# Design review: a minibinder against Methyltransferase type 11

The target is Methyltransferase type 11 from Flavobacteriales.

Target sequence: MIEVYKTNILKKKQARRIKKQIKNRFPNYCIDFDLEDCDHILRIENFNDILDNDVIINMVQKQGFNIEILTDEISIVNI

Starting binder sequence: SLEELKARARKLKRAQYKLMAKISKVKRAMKQQGETPELIAALNTNLTMLFFARFKYNTTLRMIDEKENQ

Predicted starting complex, target first:
Amino acid sequence: MIEVYKTNILKKKQARRIKKQIKNRFPNYCIDFDLEDCDHILRIENFNDILDNDVIINMVQKQGFNIEILTDEISIVNI
Amino acid sequence: SLEELKARARKLKRAQYKLMAKISKVKRAMKQQGETPELIAALNTNLTMLFFARFKYNTTLRMIDEKENQ
């Protein structure tokens, strides 16, 4: 499963630190940042299972950054 | 121009992110509600759109590479 997050992470050093923390907790996650994107994208893939979104969000927030799932919050949940 | 190709590549990369996010939302809904015909159709539509966005992105990257090697 692939999850895409919008963040406010600006610097490569910060992204590398966060990547190491996530990888340490979830060794099987593939983690990629696109800091050139206007939403400072964090993309995570777990090929075999569902992603633990709540833990990822909490880990990034504990580092002092904003993060949310890159999704349309209005579409599926409100129907 | 090379600038136009690079802008197109950024737009296509961003379209891929939005499609990946929508596919994830559909897959979570399938886990909650089951694999209904409507959710299966939405998944297949968005997977098809992602395939074409990725194809166009890769084509645009090749055009950028060719122009930089002239």
């Amino acid at each position: 499963m692939i999850e895409v997050y919008k963040t406010n992470i600006l610097k490569k050093k910060q992204a590398r630190r966060i990547k190491k923390q996530i990888k340490n907790r979830f060794p099987n996650y593939c983690i990629d940042f696109d800091l050139e994107d206007c939403d400072h994208i964090l993309r995570i893939e777990n090929f075999n299972d569902i992603l633990d979104n709540d833990v990822i969000i909490n880990m990034v927030q504990k580092q002092g950054f904003n993060i949310e799932i890159l999704t349309d919050e209005i579409s599926i949940v409100n129907i | 121009s090379l600038e136009e190709l690079k802008a197109r590549a950024r737009k296509l990369k961003r379209a891929q992110y939005k499609l990946m996010a929508k596919i994830s939302k559909v897959k979570r809904a399938m886990k909650q509600q089951g694999e209904t015909p409507e959710l299966i159709a939405a998944l297949n539509t968005n997977l098809t759109m992602l395939f074409f966005a990725r194809f166009k992105y890769n084509t645009t990257l090749r055009m950028i590479d060719e122009k930089e090697n002239q």

All structures and binding effects described here are computed predictions, not experimental measurements.

## 1. R14V and K25V

The first candidate carries R14V and K25V on the binder's first helix, and the predicted effect is negative. In the starting design, binder Arg14 forms salt bridges with target Asp37 and Asp39 and rests against Cys38, while binder Lys25 only grazes target Asp72 and Glu73. The candidate cannot be placed reliably on the target. Removing positive charge beside acidic loops is a plausible cause, although the two mutations are not separated. The starting design remains the template.

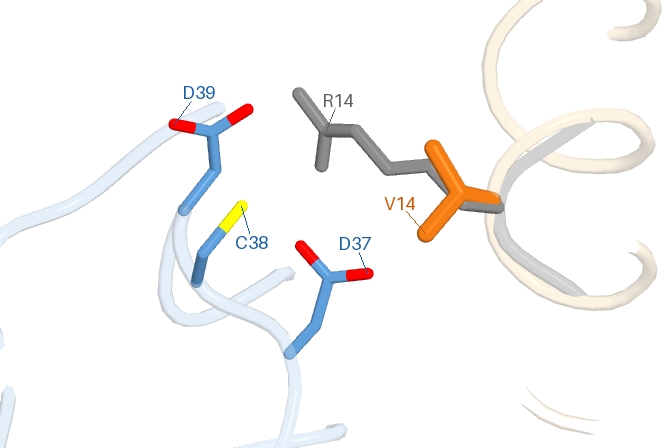
R14V overlaid on the template's pose near target Asp37, Cys38 and Asp39, with the old side chain gray, the new one orange and target residues blue. Throughout, dashed lines are the polar contacts of just the one model drawn; some don't hold up in repeat predictions, and the text doesn't count them.

## 2. K18I

K18I is predicted to be severely damaging. Binder Lys18 makes only marginal contact with target Leu70, and the candidate has no dependable binding mode, so the contacts do not explain a loss this large. Isoleucine branches close to the backbone and may fit poorly at this point in the helix.

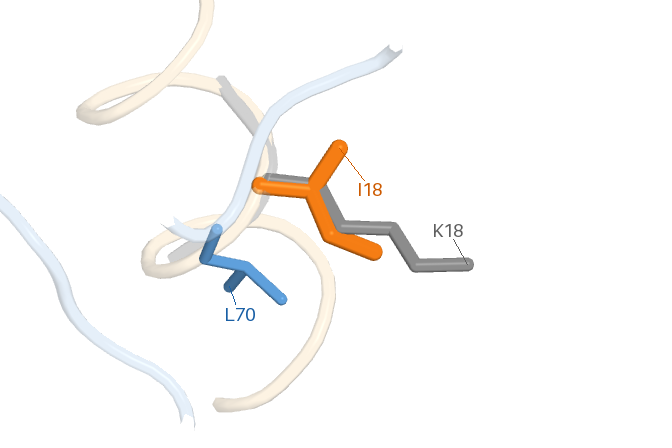
K18I overlaid on the template's pose beside target Leu70.

## 3. K13F and Y17W

The calculation strongly disfavors K13F combined with Y17W. Binder Tyr17 lies against target Val4, Asp34, Asp37 and Ile41 and hydrogen-bonds to Asp34, which binder Lys13 also brushes. The pair removes a positive charge and a hydroxyl near that aspartate while adding aromatic bulk. The resulting placement is uncertain, and this candidate alone cannot show which mutation is responsible.

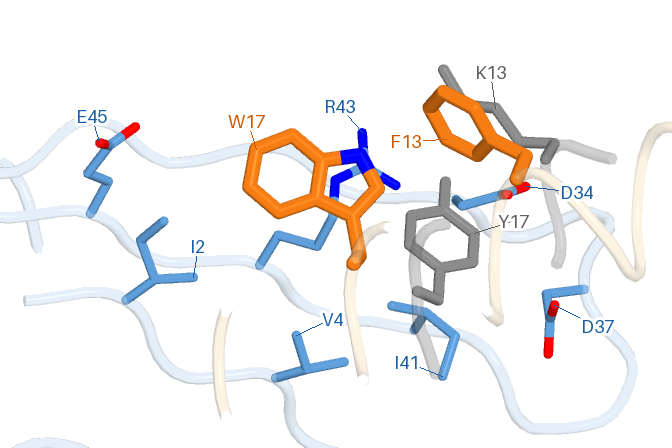
K13F and Y17W with target residues including Val4, Asp34, Asp37, Ile41 and Arg43.

## 4. A21L and S24M

Together, A21L and S24M are predicted to destabilize the complex greatly. In the template, binder Ala21 touches target Leu70, and binder Ser24 hydrogen-bonds to target Glu3. No trustworthy arrangement emerges for the candidate. Both replacements are larger and may hold the helix away from the target's strand, and methionine also lacks serine's hydroxyl.

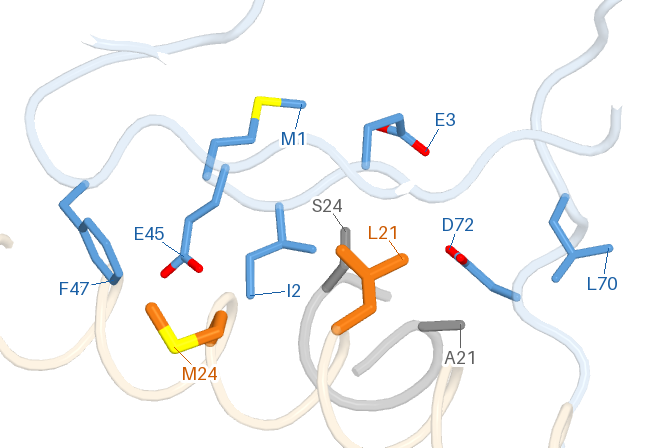
A21L and S24M near target Met1, Ile2, Glu3 and Leu70.

## 5. Y17I and A21Q

Y17I with A21Q is computed to be highly unfavorable. Isoleucine gives up the ring and hydroxyl through which binder Tyr17 engages the target around Asp34 and Ile41. Glutamine puts a longer, polar side chain where binder Ala21 meets target Leu70. Either could matter, but the modelled complex is too uncertain to show new contacts.

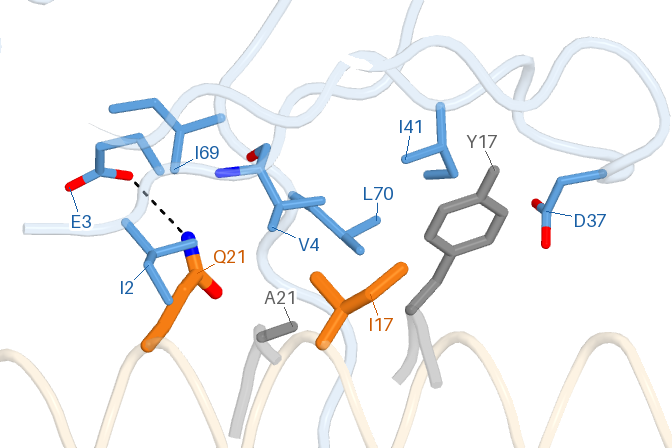
Y17I and A21Q among target Ile2, Val4, Asp37, Ile41 and Leu70.

## 6. R28M

For R28M, the predicted effect is negative. Binder Arg28 leans on target Met1 and forms a salt bridge with Glu3. Methionine keeps the Met1 contact and reaches target Asp49, but cannot form the bridge. The binder also shifts: its Ser24 settles against target Met1 and Ile2, while its Arg14 loses the bridge to target Asp37 and its Tyr17 leaves that same residue. The new packing apparently does not repay the lost charge pairing.

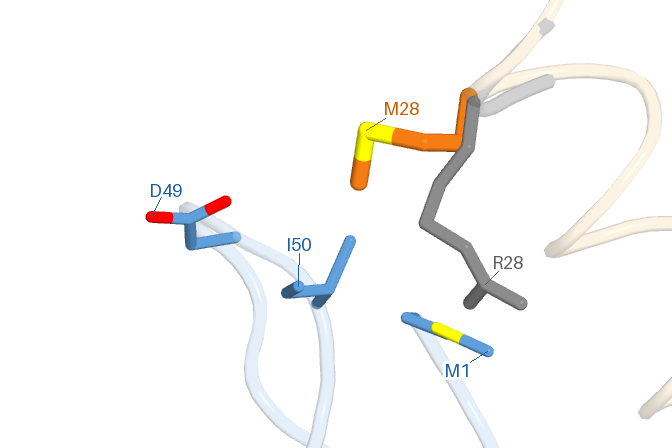
R28M near target Met1, Asp49 and Ile50, with the old binder overlaid on the new pose.

## 7. A21Q

On its own, A21Q is strongly disfavored by the calculation. It replaces the binder's small methyl group beside target Leu70, and no reliable pose results. This mutation could therefore account for candidate 5, leaving the effect of Y17I unknown. Considered alongside the candidate carrying A21L, it suggests that position 21 has little room.

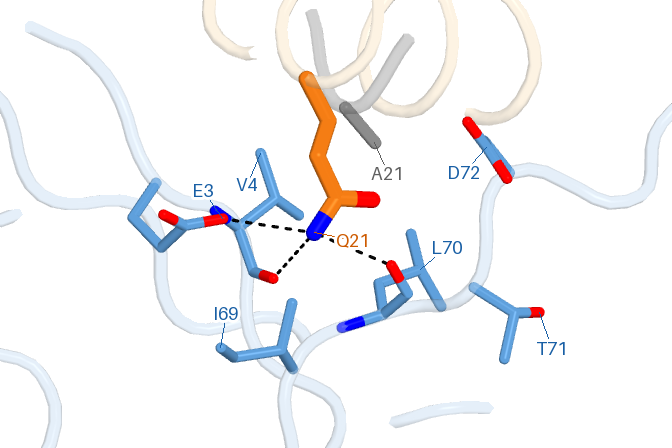
A21Q with target Glu3, Val4 and the stretch from Ile69 to Asp72.

## 8. M20E

M20E is predicted to be advantageous. Binder Met20 makes packing contacts with target Ile2, Val4 and Arg43. Glutamate gives up Val4, stays against Ile2 and Arg43, and adds a salt bridge to Arg43. Pairing with this charge probably outweighs both the lost nonpolar contact and a new close approach of binder Arg54 to the same target arginine. This candidate becomes the template.

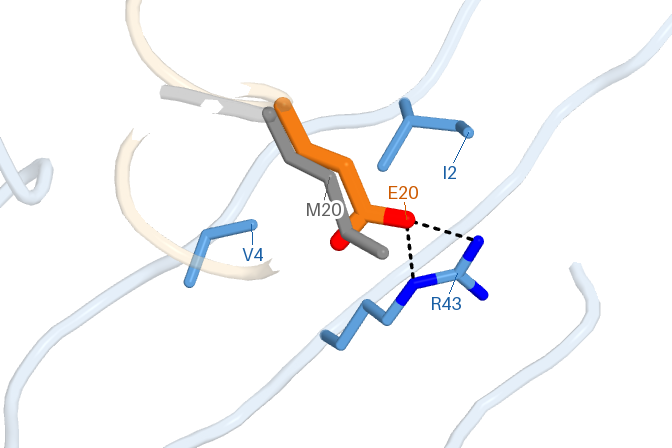
M20E beside target Ile2, Val4 and Arg43.

## 9. F52I

F52I, on the binder's second helix, is predicted to be tolerated, with essentially no change. Neither side chain contacts the target consistently, which fits a neutral result. Binder Lys56 gains a hydrogen bond to the backbone of target Ile79 without evident benefit, and the mutation is not kept.

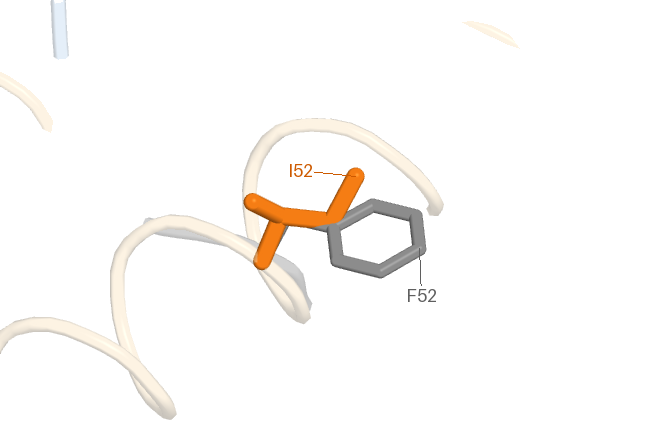
F52I, with no target residue near enough to be drawn.

## 10. Y17W and A21S

The combination of Y17W and A21S is predicted to stabilize the complex. Binder Trp17 lies across target Asp32, Phe33, Asp34, Ile41 and Arg43, trading tyrosine's hydrogen bond for broader coverage of the strands. Where alanine touched target Leu70, binder Ser21 sits against target Ile2 and hydrogen-bonds to its backbone. The pose shifts, bringing binder Arg10, Lys13 and Arg14 against target Glu36, Asp34 and Ile41, respectively, while binder Glu20 loses its packing contacts.

Serine may suit position 21 because it adds a hydroxyl while staying small, but neither mutation can be credited alone. Tryptophan is evidently acceptable in this setting, so candidate 3 may reflect K13F or the different neighbors at positions 20 and 21. Both mutations join M20E in the template.

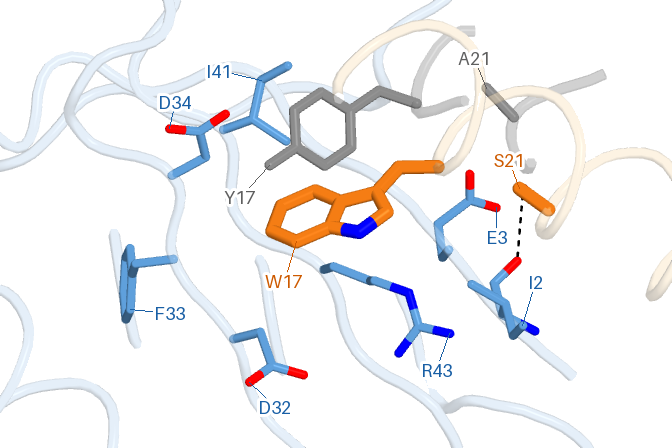
Y17W and A21S with target Ile2, Asp32, Phe33, Asp34, Ile41 and Arg43.

## 11. R28Y

The predicted effect of R28Y is neutral. In the current template, binder Arg28 rests on target Ile50 and no longer pairs with Glu3. Tyrosine keeps that contact and adds target Met1. Unlike in candidate 6, there is no salt bridge to lose, which may explain the tolerance. The template retains arginine.

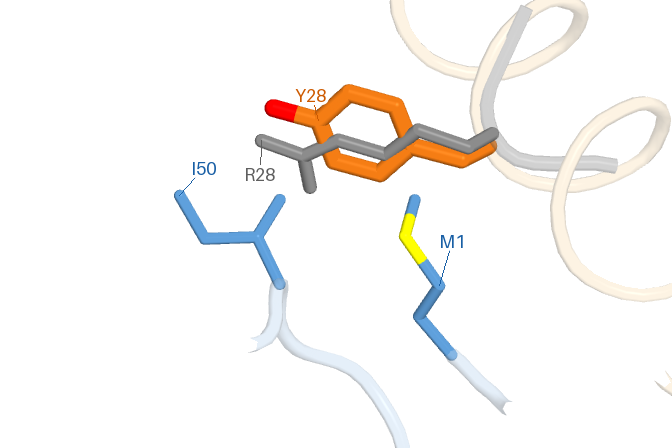
R28Y beside target Met1 and Ile50.

## 12. R14E and A15E

Introducing R14E and A15E is computed to be very unfavorable. Binder Arg14 bridges to target Asp37 and Asp39 and lies along Ile41 and Leu70, whereas binder Ala15 has no lasting contact. The candidate finds no convincing pose. Repulsion between the new glutamates and the acidic loop is a likely cause, with position 14 the stronger suspect, though it is not isolated here.

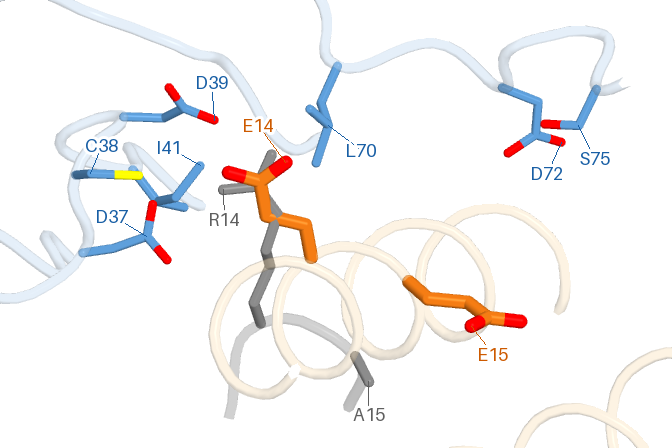
R14E and A15E near target Asp37, Asp39, Ile41, Leu70 and Asp72.

## 13. K18L

K18L is favored by the calculation. Binder Lys18 now contacts target Leu70 and hydrogen-bonds to its backbone. Leucine forfeits that bond but nestles against both Leu70 and Ile74, and binder Arg14 gains packing against target Asp37. A nonpolar side chain seems well matched to this patch. The contrast with K18I may come from leucine branching farther from the backbone, or from the changed template. K18L is carried forward.

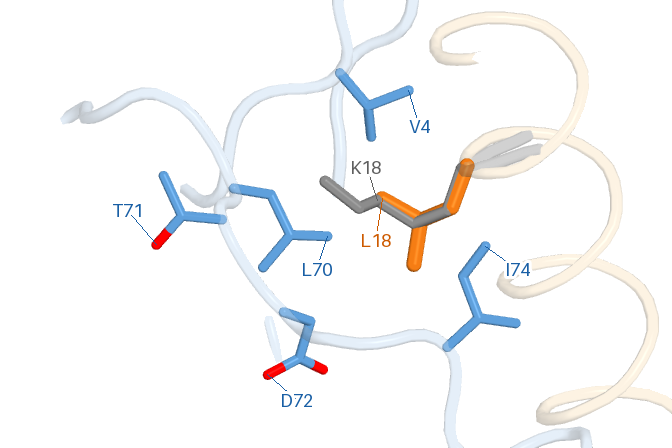
K18L with target Val4, Leu70, Thr71, Asp72 and Ile74.

## 14. R14K

R14K is predicted to be highly damaging. Lysine preserves the salt bridges to target Asp37, Asp39 and Asp72, but loses arginine's contact with Leu70. Elsewhere, binder Arg10 parts from target Glu36, and binder Leu19 from target Ile74. Charge alone thus appears insufficient, and arginine's longer reach and flat guanidinium group may help seat the helix.

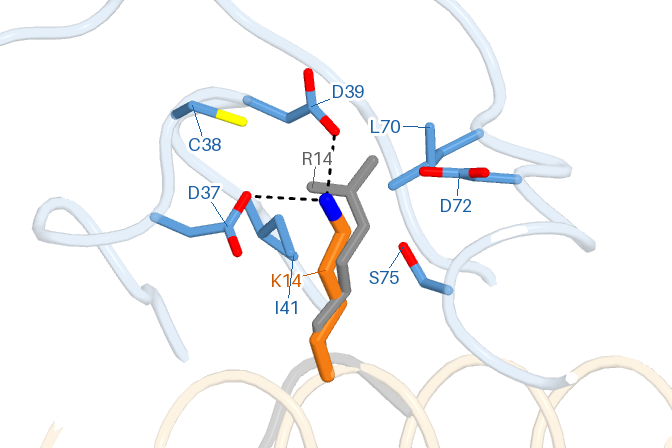
R14K among target Asp37, Asp39, Ile41, Leu70 and Asp72.

## 15. K56M

The calculation neither favors nor disfavors K56M. Binder Lys56 touches target Ile79 and hydrogen-bonds to its backbone, whereas methionine makes no persistent contact. Binder Arg8 meets Ile79 instead, so the original interaction at the target's chain end seems minor or replaceable. The template is unchanged.

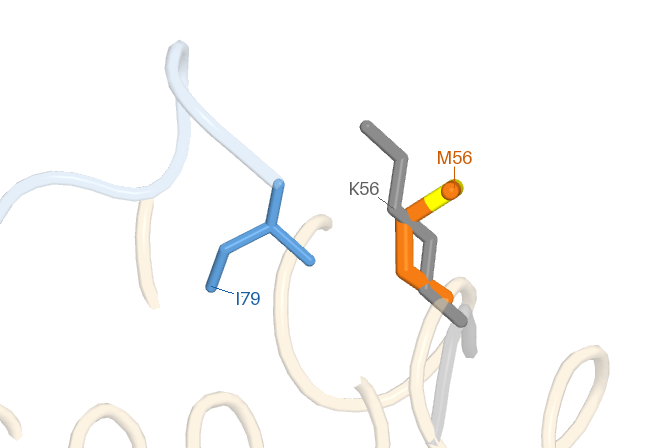
K56M near target Ile79.

## 16. K13A

With K13A, the predicted effect is strongly negative. Binder Lys13 lies against target Asp34, which alanine does not reach. Its neighbors loosen too: binder Arg14 loses packing with target Asp37 and Ile41, and binder Trp17 with target Asp32. A new salt bridge from binder Arg28 to target Asp49 does not compensate. Lysine may support this region through its length and its charge near the acidic surface, a reading that also fits candidate 3.

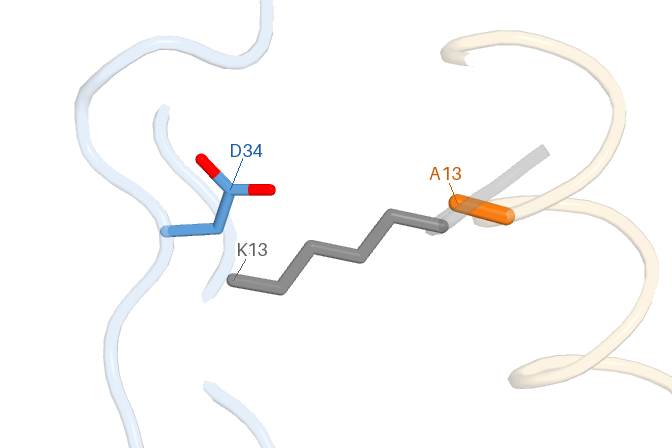
K13A beside target Asp34.

## The resulting design

The best design is candidate 13, which carries Y17W, K18L, M20E and A21S. It is computed to be far more favorable than the start, and its interface is modelled with confidence.

Final binder sequence: SLEELKARARKLKRAQWLLESKISKVKRAMKQQGETPELIAALNTNLTMLFFARFKYNTTLRMIDEKENQ

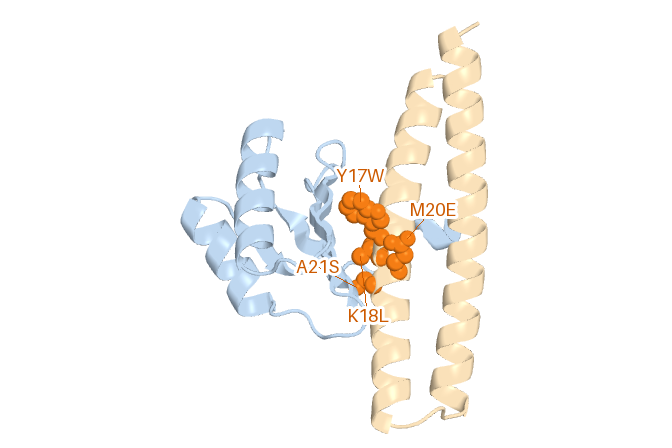
The final complex, with the target pale blue, the binder pale orange and side chains that differ from the start as orange spheres.

## What this target wants from a binder

The predictions favor an interface carried by the binder's first helix, with positive side chains facing the target's acidic residues. Position 14 calls for arginine, which pairs with target Asp37, Asp39 and Asp72 while reaching Ile41 and Leu70. Position 13 does best with lysine beside target Asp34. At position 20 the charges are reversed, with glutamate favored opposite target Arg43.

Between these charges, the calculation prefers a broad tryptophan at 17 over the target's strands, together with a small serine at 21 that bonds to the backbone of target Ile2. Leucine at 18 suits the nonpolar patch of target Leu70 and Ile74. Binder positions 52 and 56 tolerate the replacements tried, and position 28 accepts tyrosine in a pose where it has no salt bridge to lose.

The predictions argue against replacing binder Arg14, even with lysine, shortening Lys13, or removing the charge at 28 while it pairs with target Glu3. On the starting template they also disfavor isoleucine at 18, glutamine at 21, and enlarging 21 and 24 together.